Biochemist: The target is a DinB-like domain-containing protein: MNTLDVVRDSLGRVHELIPAVLDGLTGDDLLWRADPEANSIGWLIWHLTRVEDDHLAHLGGVEQAWTADGWYQRFGLPYLKQAHGFRMTPVEVGAFNVTDAHLLAGYSAATWEQTRAVLASIAEDRLDEVIDTRYTPPVTVGVRLVSVLVETAQHIGQAGYVRGLRERSRGIDSGWSGTA

The starting design is a 73-residue minibinder: SMADKEVKDLDDREEDLYNIAQSMTERGRKVPGITSDEALLAFLLGFIRATSLAEVFTDDEVREAFALVMKNQ

Predicted complex (target, then binder):
């Protein structure tokens, strides 16, 4: 198992969790926020998927699924086309309005298909290649892949936690405890 | 003037603003008490001013996009 195999397996586990977190949710559940400062499940899944799509498309030299496959138009969000949610304010998070879990799952699946192809195209000797000099130290291919893993894993974990809060607030005995 | 264009002729920046205006006017129509075009525009401007979009678009640009949205409804 090489480094790219570890990345693929790890992101694969995130992509298994996305449909699991979405299963059985209504549009009201997707948009629910624990308080006016909190992120919703829908926003969290959109955000993590946008980060993966943005970063992996760049690494692979391909157009993001978000624009190439018309997901931007289908989502109809009141955001800039290139938005990925980083540093959004509570008002901006609250403007997230996708109530169709199939739309989130569809974009996730399209992104994952492209990510697998990109990961298969990356040779291990590229991992130390500098790709972004705006940071100190400069960002390499390997560091960017680690960043995607951390961003996606933490946000899908947060989505599961929010689901548990939502279900308990409604008196539902949930398998989403916030400890899983 | 953006308001005088066909939607298909918008550049990327204008398209972003048009789509944002369209999304927010759709939402505003569902808010109880928003019953006029003036109130709907105020709702859209209020959203833009409360977000980082105010750093990207001026009020005049938002008014132009709103006019185009209303023309094409």
């Amino acid at each position: 198992m090489n480094t790219l195999d570890v990345v693929r397996d790890s992101l694969g586990r995130v992509h298994e969790l996305i449909p699991a977190v979405l299963d059985g949710l209504t549009g009201d559940d997707l948009l629910w926020r624990a308080d006016p400062e909190a992120n919703s499940i829908g926003w969290l899944i959109w955000h993590l998927t946008r980060v993966e799509d943005d970063h992996l498309a760049h690494l692979g030299g391909v157009e993001q699924a978000w624009t190439a496959d018309g997901w931007y138009q289908r989502f109809g969000l009141p955001y800039l086309k290139q938005a990925h949610g980083f540093r959004m304010t509570p008002v901006e998070v609250g403007a997230f309005n996708v109530t169709d879990a199939h739309l989130l799952a569809g974009y996730s699946a399209a992104t994952w298909e492209q990510t697998r192809a990109v990961l298969a195209s990356i040779a291990e000797d590229r991992l130390d290649e500098v790709i972004d000099t705006r940071y100190t130290p400069p960002v390499t291919v390997g560091v960017r892949l680690v960043s995607v893993l951390v961003e996606t894993a933490q946000h899908i974990g947060q989505a599961g936690y929010v689901r548990g809060l939502r279900e308990r607030s409604r008196g539902i005995d949930s398998g989403w405890s916030g400890t899983a | 003037s953006m308001a005088d264009k066909e939607v298909k002729d918008l550049d990327d920046r204008e398209e972003d603003l048009y789509n944002i205006a369209q999304s927010m006017t759709e939402r505003g129509r569902k808010v109880p008490g928003i019953t006029s075009d003036e109130a709907l525009l105020a709702f859209l401007l209020g959203f833009i001013r409360a977000t980082s979009l105010a750093e990207v678009f001026t009020d005049d640009e938002v008014r132009e996009a709103f006019a185009l949205v209303m023309k094409n409804q």

How does it sit?

Structural biologist: Every structure and binding effect here is computed, not measured. The binder's first helix lies along the target's Tyr72 and the loop from Gly76 to Lys81. Binder residues Ile20, Ser23, Met24 and Phe47 surround target Pro78, Leu53 and Phe57 cover target Leu80, and Thr51 and Ser52 meet the helix carrying target Glu92.

Biochemist: Take these binder mutations together: Asn19 to Gly, Phe47 to Tyr, Ser52 to Leu and Phe57 to Asn.

Structural biologist: That variant is predicted to bind much worse, with no reliable pose. It removes side chains that hydrogen-bond to target Tyr72 and Glu92 and a ring that covers Leu80, but the blame can't be apportioned.

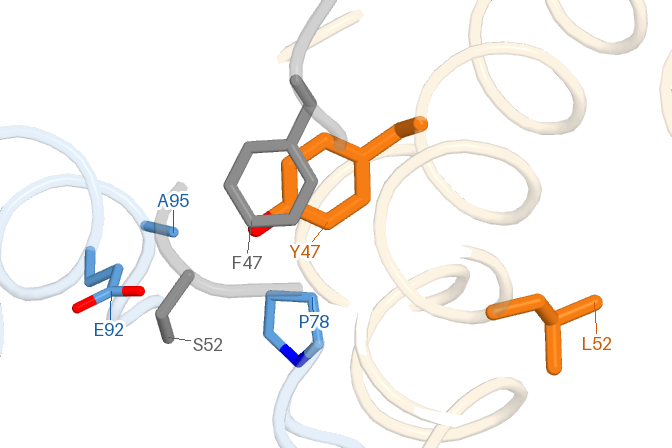
Ser52 to Leu and Phe47 to Tyr, overlaid on the earlier pose near target Pro78, Glu92 and Ala95, with old side chains gray, new ones orange and target residues blue. Dashes in these pictures mark polar contacts in a single prediction; the text follows the consensus of the predictions, so the two can differ.

Biochemist: What about Leu53 to Ala?

Structural biologist: The calculation strongly disfavors it, and the placement becomes uncertain. Leu53 rests against target Leu80, and a methyl group is probably too small to maintain that hydrophobic contact.

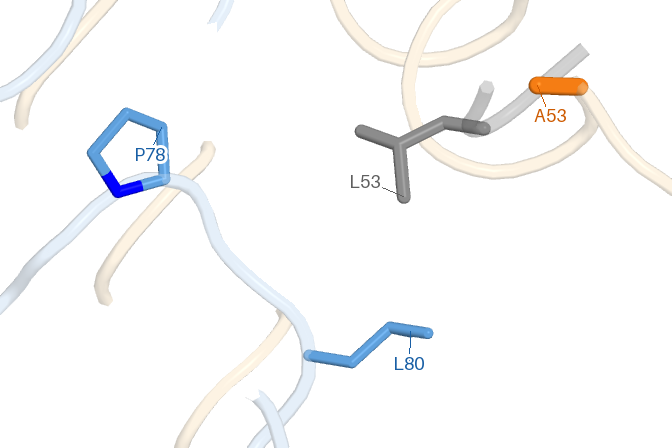
Leu53 to Ala, overlaid on the earlier pose near target Pro78 and Leu80.

Biochemist: Gly46 to Ala with Phe47 to Tyr?

Structural biologist: This pair is predicted to bind better and becomes the running best. Tyr47 keeps the ring's packing on target Pro78 and Ala95 and adds a hydrogen bond to the Pro78 backbone. Ala46 makes no lasting target contact, though it may steady the second helix. The new bond is a plausible explanation, but neither mutation is isolated.

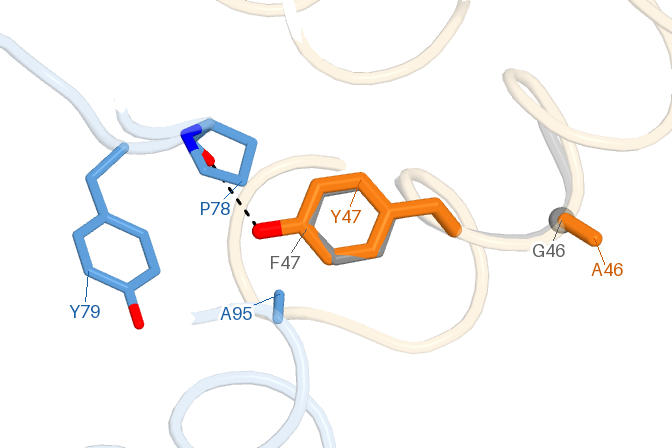
Phe47 to Tyr and Gly46 to Ala, with target Pro78, Tyr79 and Ala95.

Biochemist: And Thr51 to Ile?

Structural biologist: Predicted binding is far worse, and no dependable pose emerges. Thr51 sits in a binder loop against target Glu92. A larger side chain without a hydroxyl may suit that charged neighbor poorly.

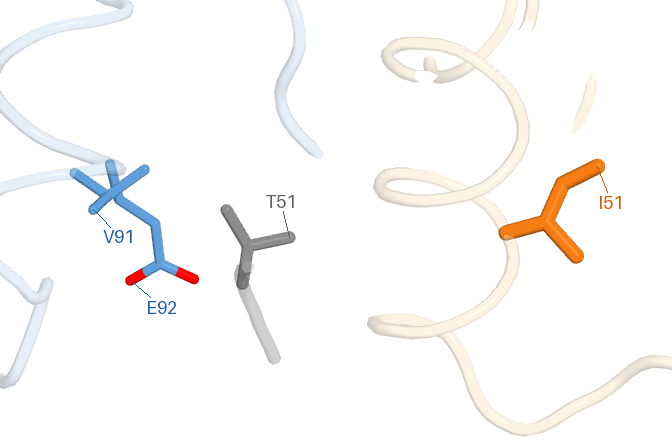
Thr51 to Ile, overlaid on the earlier pose beside target Val91 and Glu92.

Biochemist: How does Glu15 to Asp fare?

Structural biologist: It is disfavored by the calculation. Glu15 forms a salt bridge with target Lys81, which the shorter Asp apparently cannot reach. Binder Asp12 takes over the bridge and Thr51 gains contact with target Val91, without making up the difference.

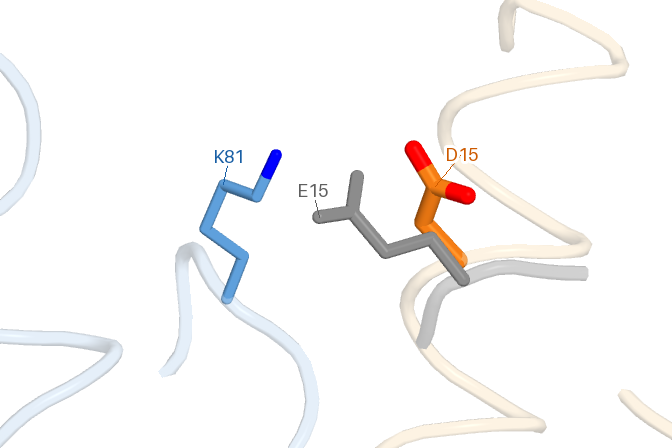
Glu15 to Asp, with target Lys81.

Biochemist: Met24 to Ala with Leu53 to Met?

Structural biologist: The prediction is essentially unchanged, so the running best stays. Ala24 only grazes target Pro78, where Met24 packed, while Met53 keeps Leu80 and adds Tyr79. Binder Arg27 loses its hydrogen bond to target Ala95, and Ser52 its backbone bond to Glu92. Gains and losses may cancel.

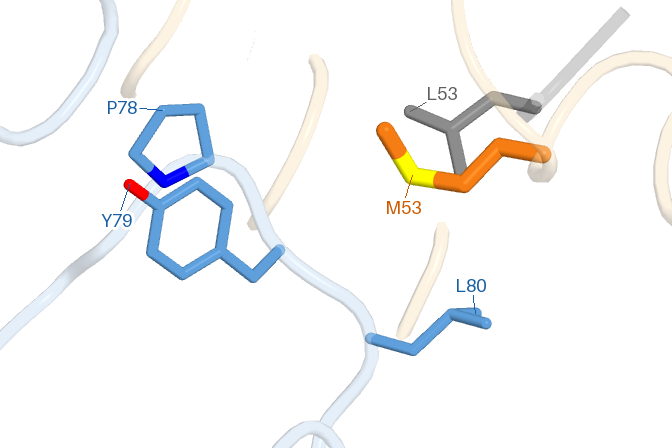
Leu53 to Met, with target Pro78, Tyr79 and Leu80.

Biochemist: Ser23 to Glu with Arg27 to Asn?

Structural biologist: These are heavily disfavored by the calculation, leaving no trustworthy pose. In the running best, Ser23 hydrogen-bonds to the target's Gly76 backbone and Asn97, and Arg27 to the backbone of Gly94 and Ala95. Glu may crowd the serine's place, or Asn may fall short.

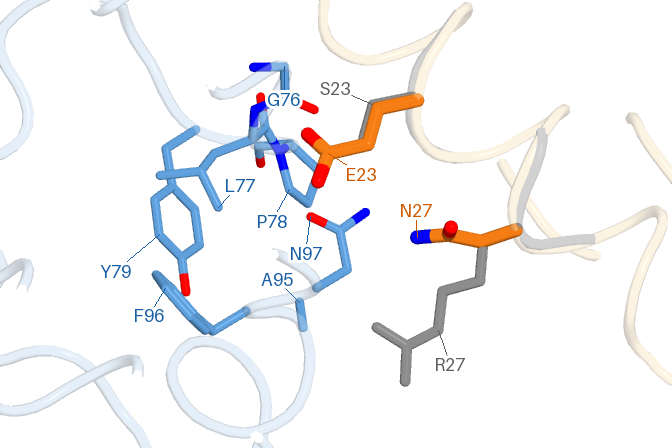
Ser23 to Glu and Arg27 to Asn, overlaid on the earlier pose near target Gly76, Pro78, Ala95 and Asn97.

Biochemist: Suppose Glu15 goes to Leu, Arg27 to Leu, Ser52 to Met and Leu53 to Met.

Structural biologist: That variant is predicted to bind worse. Leu15 gives up the salt bridge to target Lys81 and just brushes Tyr72. Leu27 packs against Ala95 and Asn97 but cannot donate side-chain hydrogen bonds, Met52 loses the bonds to Glu92, and Met53 retains Leu80. Together, the polar losses probably outweigh the packing.

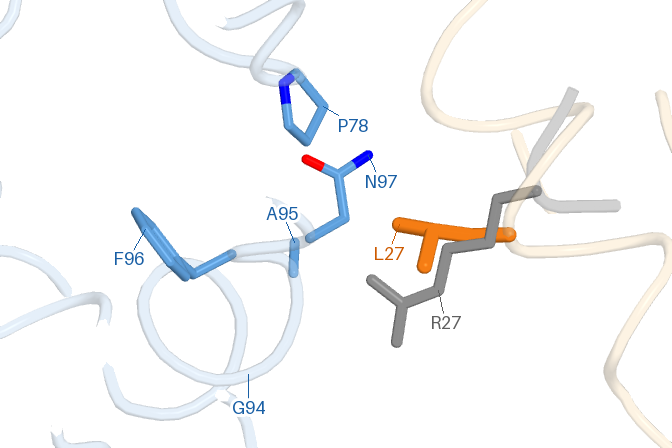
Arg27 to Leu, with target Gly94, Ala95 and Asn97.

Biochemist: What about Arg27 to Gln alone?

Structural biologist: The calculation favors it, making it the running best. Gln27 keeps the hydrogen bond to the target's Ala95 backbone and packs against Asn97, although the Gly94 bond goes, as does binder Ser52's backbone bond to Glu92. A neutral amide of this length seems to fit more snugly while still donating a bond.

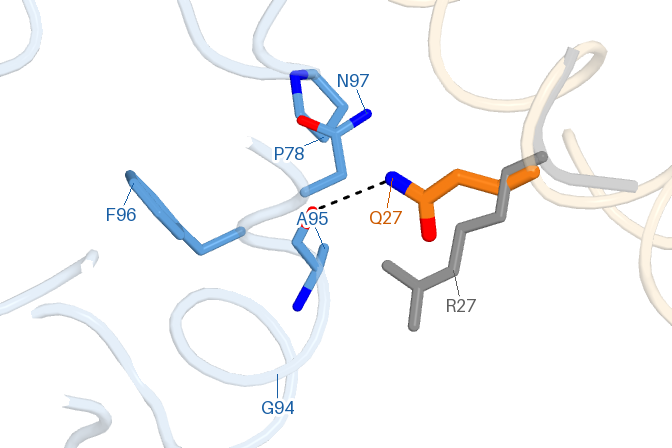
Arg27 to Gln, with target Gly94, Ala95 and Asn97.

Biochemist: Then Gln27 to His with Ala50 to Ile?

Structural biologist: Much worse binding is predicted, without a settled pose. The rigid His ring may miss the bond to target Ala95. Alternatively, Ile may be too bulky at the end of the second helix, where Ala50 lightly touches target Val91.

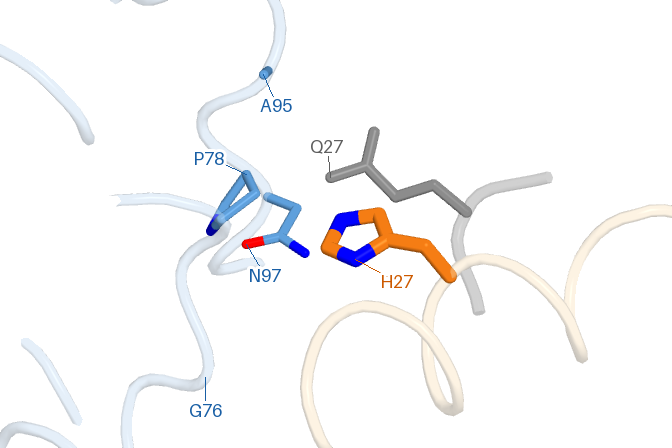
Gln27 to His, overlaid on the earlier pose near target Ala95 and Asn97.

Biochemist: Asp60 to Glu?

Structural biologist: The calculation is about neutral on it, and it isn't kept. Neither acid at this fourth-helix position holds a contact with the target.

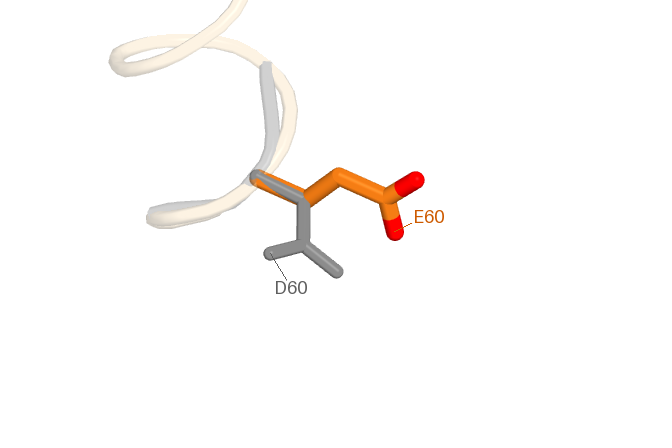
Asp60 to Glu, with no target residue close enough to draw.

Biochemist: Consider Asp12 to His, Ile20 to Met, Ser23 to Met and Gln27 to Met.

Structural biologist: The set is predicted to bind far worse. His12 loses a faint contact with target Lys81, while Met20 still packs on Pro78 and Tyr79. Met23 and Met27 lie against the Pro78 loop, giving up hydrogen bonds to Gly76, Asn97 and Ala95. Binder Ala50 gains packing on target Val91, but Asp16 and Asn19 lose their hydrogen bonds too, suggesting the added bulk displaces the first helix.

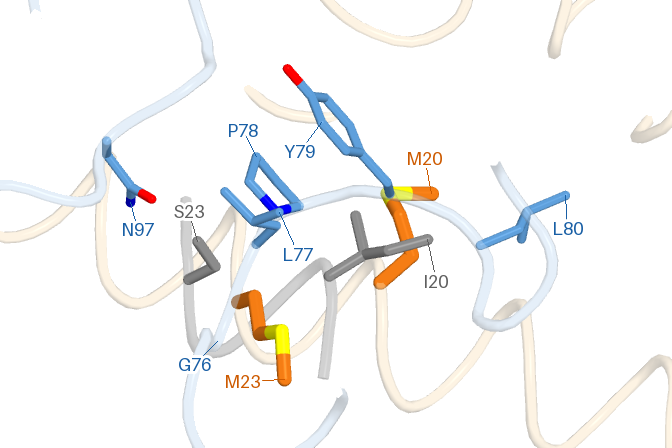
Ser23 to Met and Ile20 to Met, with target Gly76, Leu77, Pro78, Tyr79 and Asn97.

Biochemist: Glu26 to Asn, Asp37 to Glu, Asp60 to Glu and Met70 to Leu?

Structural biologist: Predicted binding stays about level, and the running best stands. None of these positions steadily engages the target, before or after.

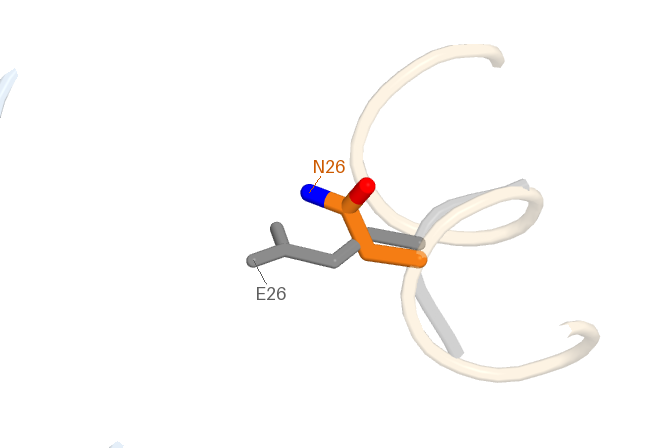
Glu26 to Asn, with no target residue near enough to show.

Biochemist: Asn19 to Asp with Ser52 to Ala?

Structural biologist: The calculation strongly disfavors the pair and finds no convincing pose. Asn19 packs and hydrogen-bonds with target Tyr72, and Ser52 bonds to Glu92. A charge against that aromatic ring may be costly, though the lost hydroxyl could also contribute.

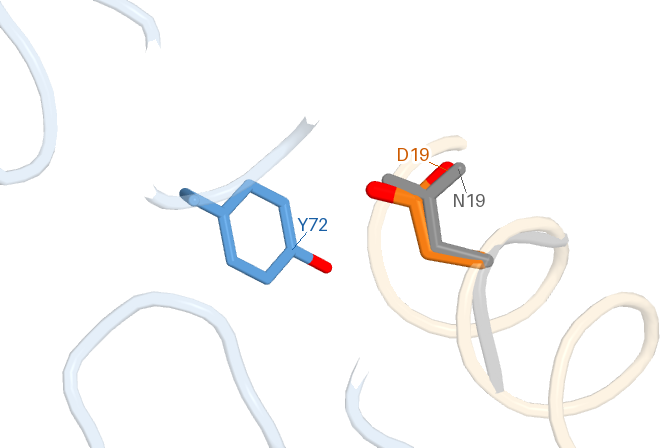
Asn19 to Asp, overlaid on the earlier pose beside target Tyr72.

Biochemist: Met70 to Ile?

Structural biologist: The predicted effect is negligible, so Met stays. Neither side chain, near the binder's C-terminus, keeps hold of the target.

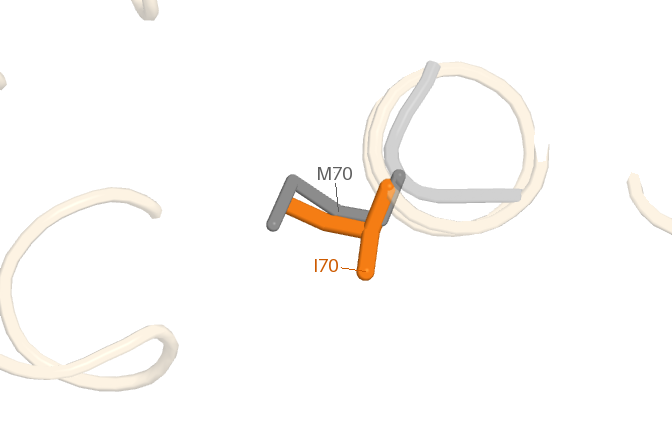
Met70 to Ile, with no target residue within drawing range.

Biochemist: What of Asp16 to Glu, Asn19 to Ile, Ala39 to Gly and Lys71 to Arg?

Structural biologist: This variant is favored by the calculation and becomes the running best. Glu16 keeps its packing on target Leu80 and Lys81 and the bond to the Lys81 backbone. Both 16 and 19 lose hydrogen bonds to Tyr72, but Ile19 spreads across Tyr72, Gln73 and Gly76. Binder Val56 gains contact with target Leu80, while Ser52 loses its Glu92 bond. Positions 39 and 71 make no steady contact. Broader hydrophobic packing may explain the gain, though no mutation can be credited alone.

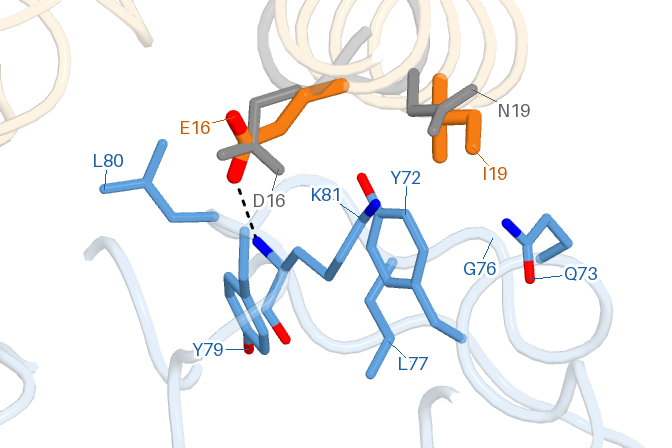
Asp16 to Glu and Asn19 to Ile, with target Tyr72, Gln73, Gly76, Leu80 and Lys81.

Biochemist: And Ile20 to Val, Ser23 to Met, Gln27 to Leu and Val56 to Phe?

Structural biologist: They are predicted to bind much worse. Val20 keeps target Pro78 but loses Tyr79, Met23 and Leu27 still pack but forfeit their hydrogen bonds, and Phe56 stays on Leu80. Binder Ile19 also loses target Gln73. Salt bridges from Asp12 and Glu15 to target Lys81, and Ser52's restored bond to Glu92, evidently don't compensate.

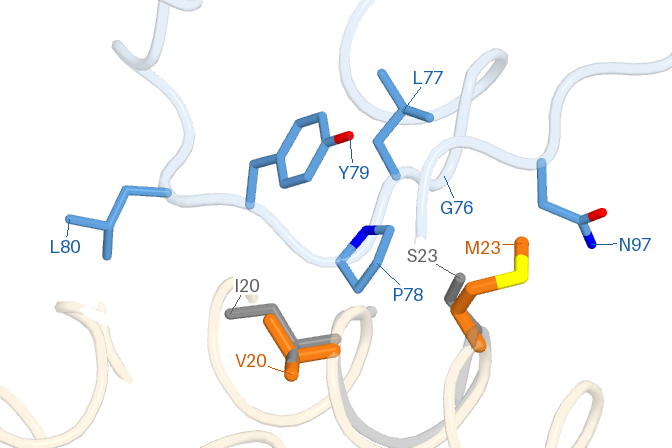
Ser23 to Met and Ile20 to Val, with target Gly76, Pro78, Tyr79 and Asn97.

Biochemist: Which design is best overall?

Structural biologist: The one carrying Glu16, Ile19, Gln27, Gly39, Ala46, Tyr47 and Arg71: SMADKEVKDLDDREEELYIIAQSMTEQGRKVPGITSDEGLLAFLLAYIRATSLAEVFTDDEVREAFALVMRNQ

It is predicted to bind far better than the start, with a confidently modelled interface.

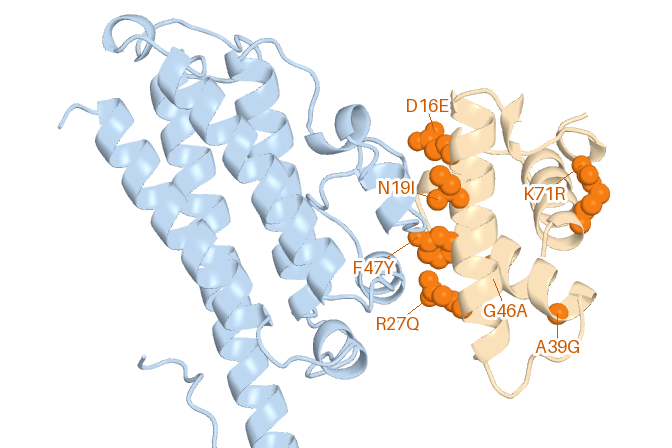
The final complex, with the target pale blue, the binder pale orange and side chains that differ from the start as orange spheres.

Biochemist: So what does this target want from a binder?

Structural biologist: The predictions favor hydrophobic cover for its Pro78 to Leu80 stretch, from binder Ile20, Met24, Tyr47, Val56, Phe57 and a sizable side chain at 53, with Ile19 against target Tyr72. They also favor hydrogen bonds to exposed target backbone: Glu16 to Lys81, Ser23 to Gly76, Gln27 to Ala95 and Tyr47 to Pro78. Thr suits position 51, and Glu suits 15, where it finally bonds to target Gln73.

The calculation argues against Ala at 53, Ile at 51 and Asp at 15. It also disfavors combinations that put bulk at 23 or purely hydrophobic side chains at 27, although those mutations never come alone. Conservative swaps away from the interface are predicted to change little.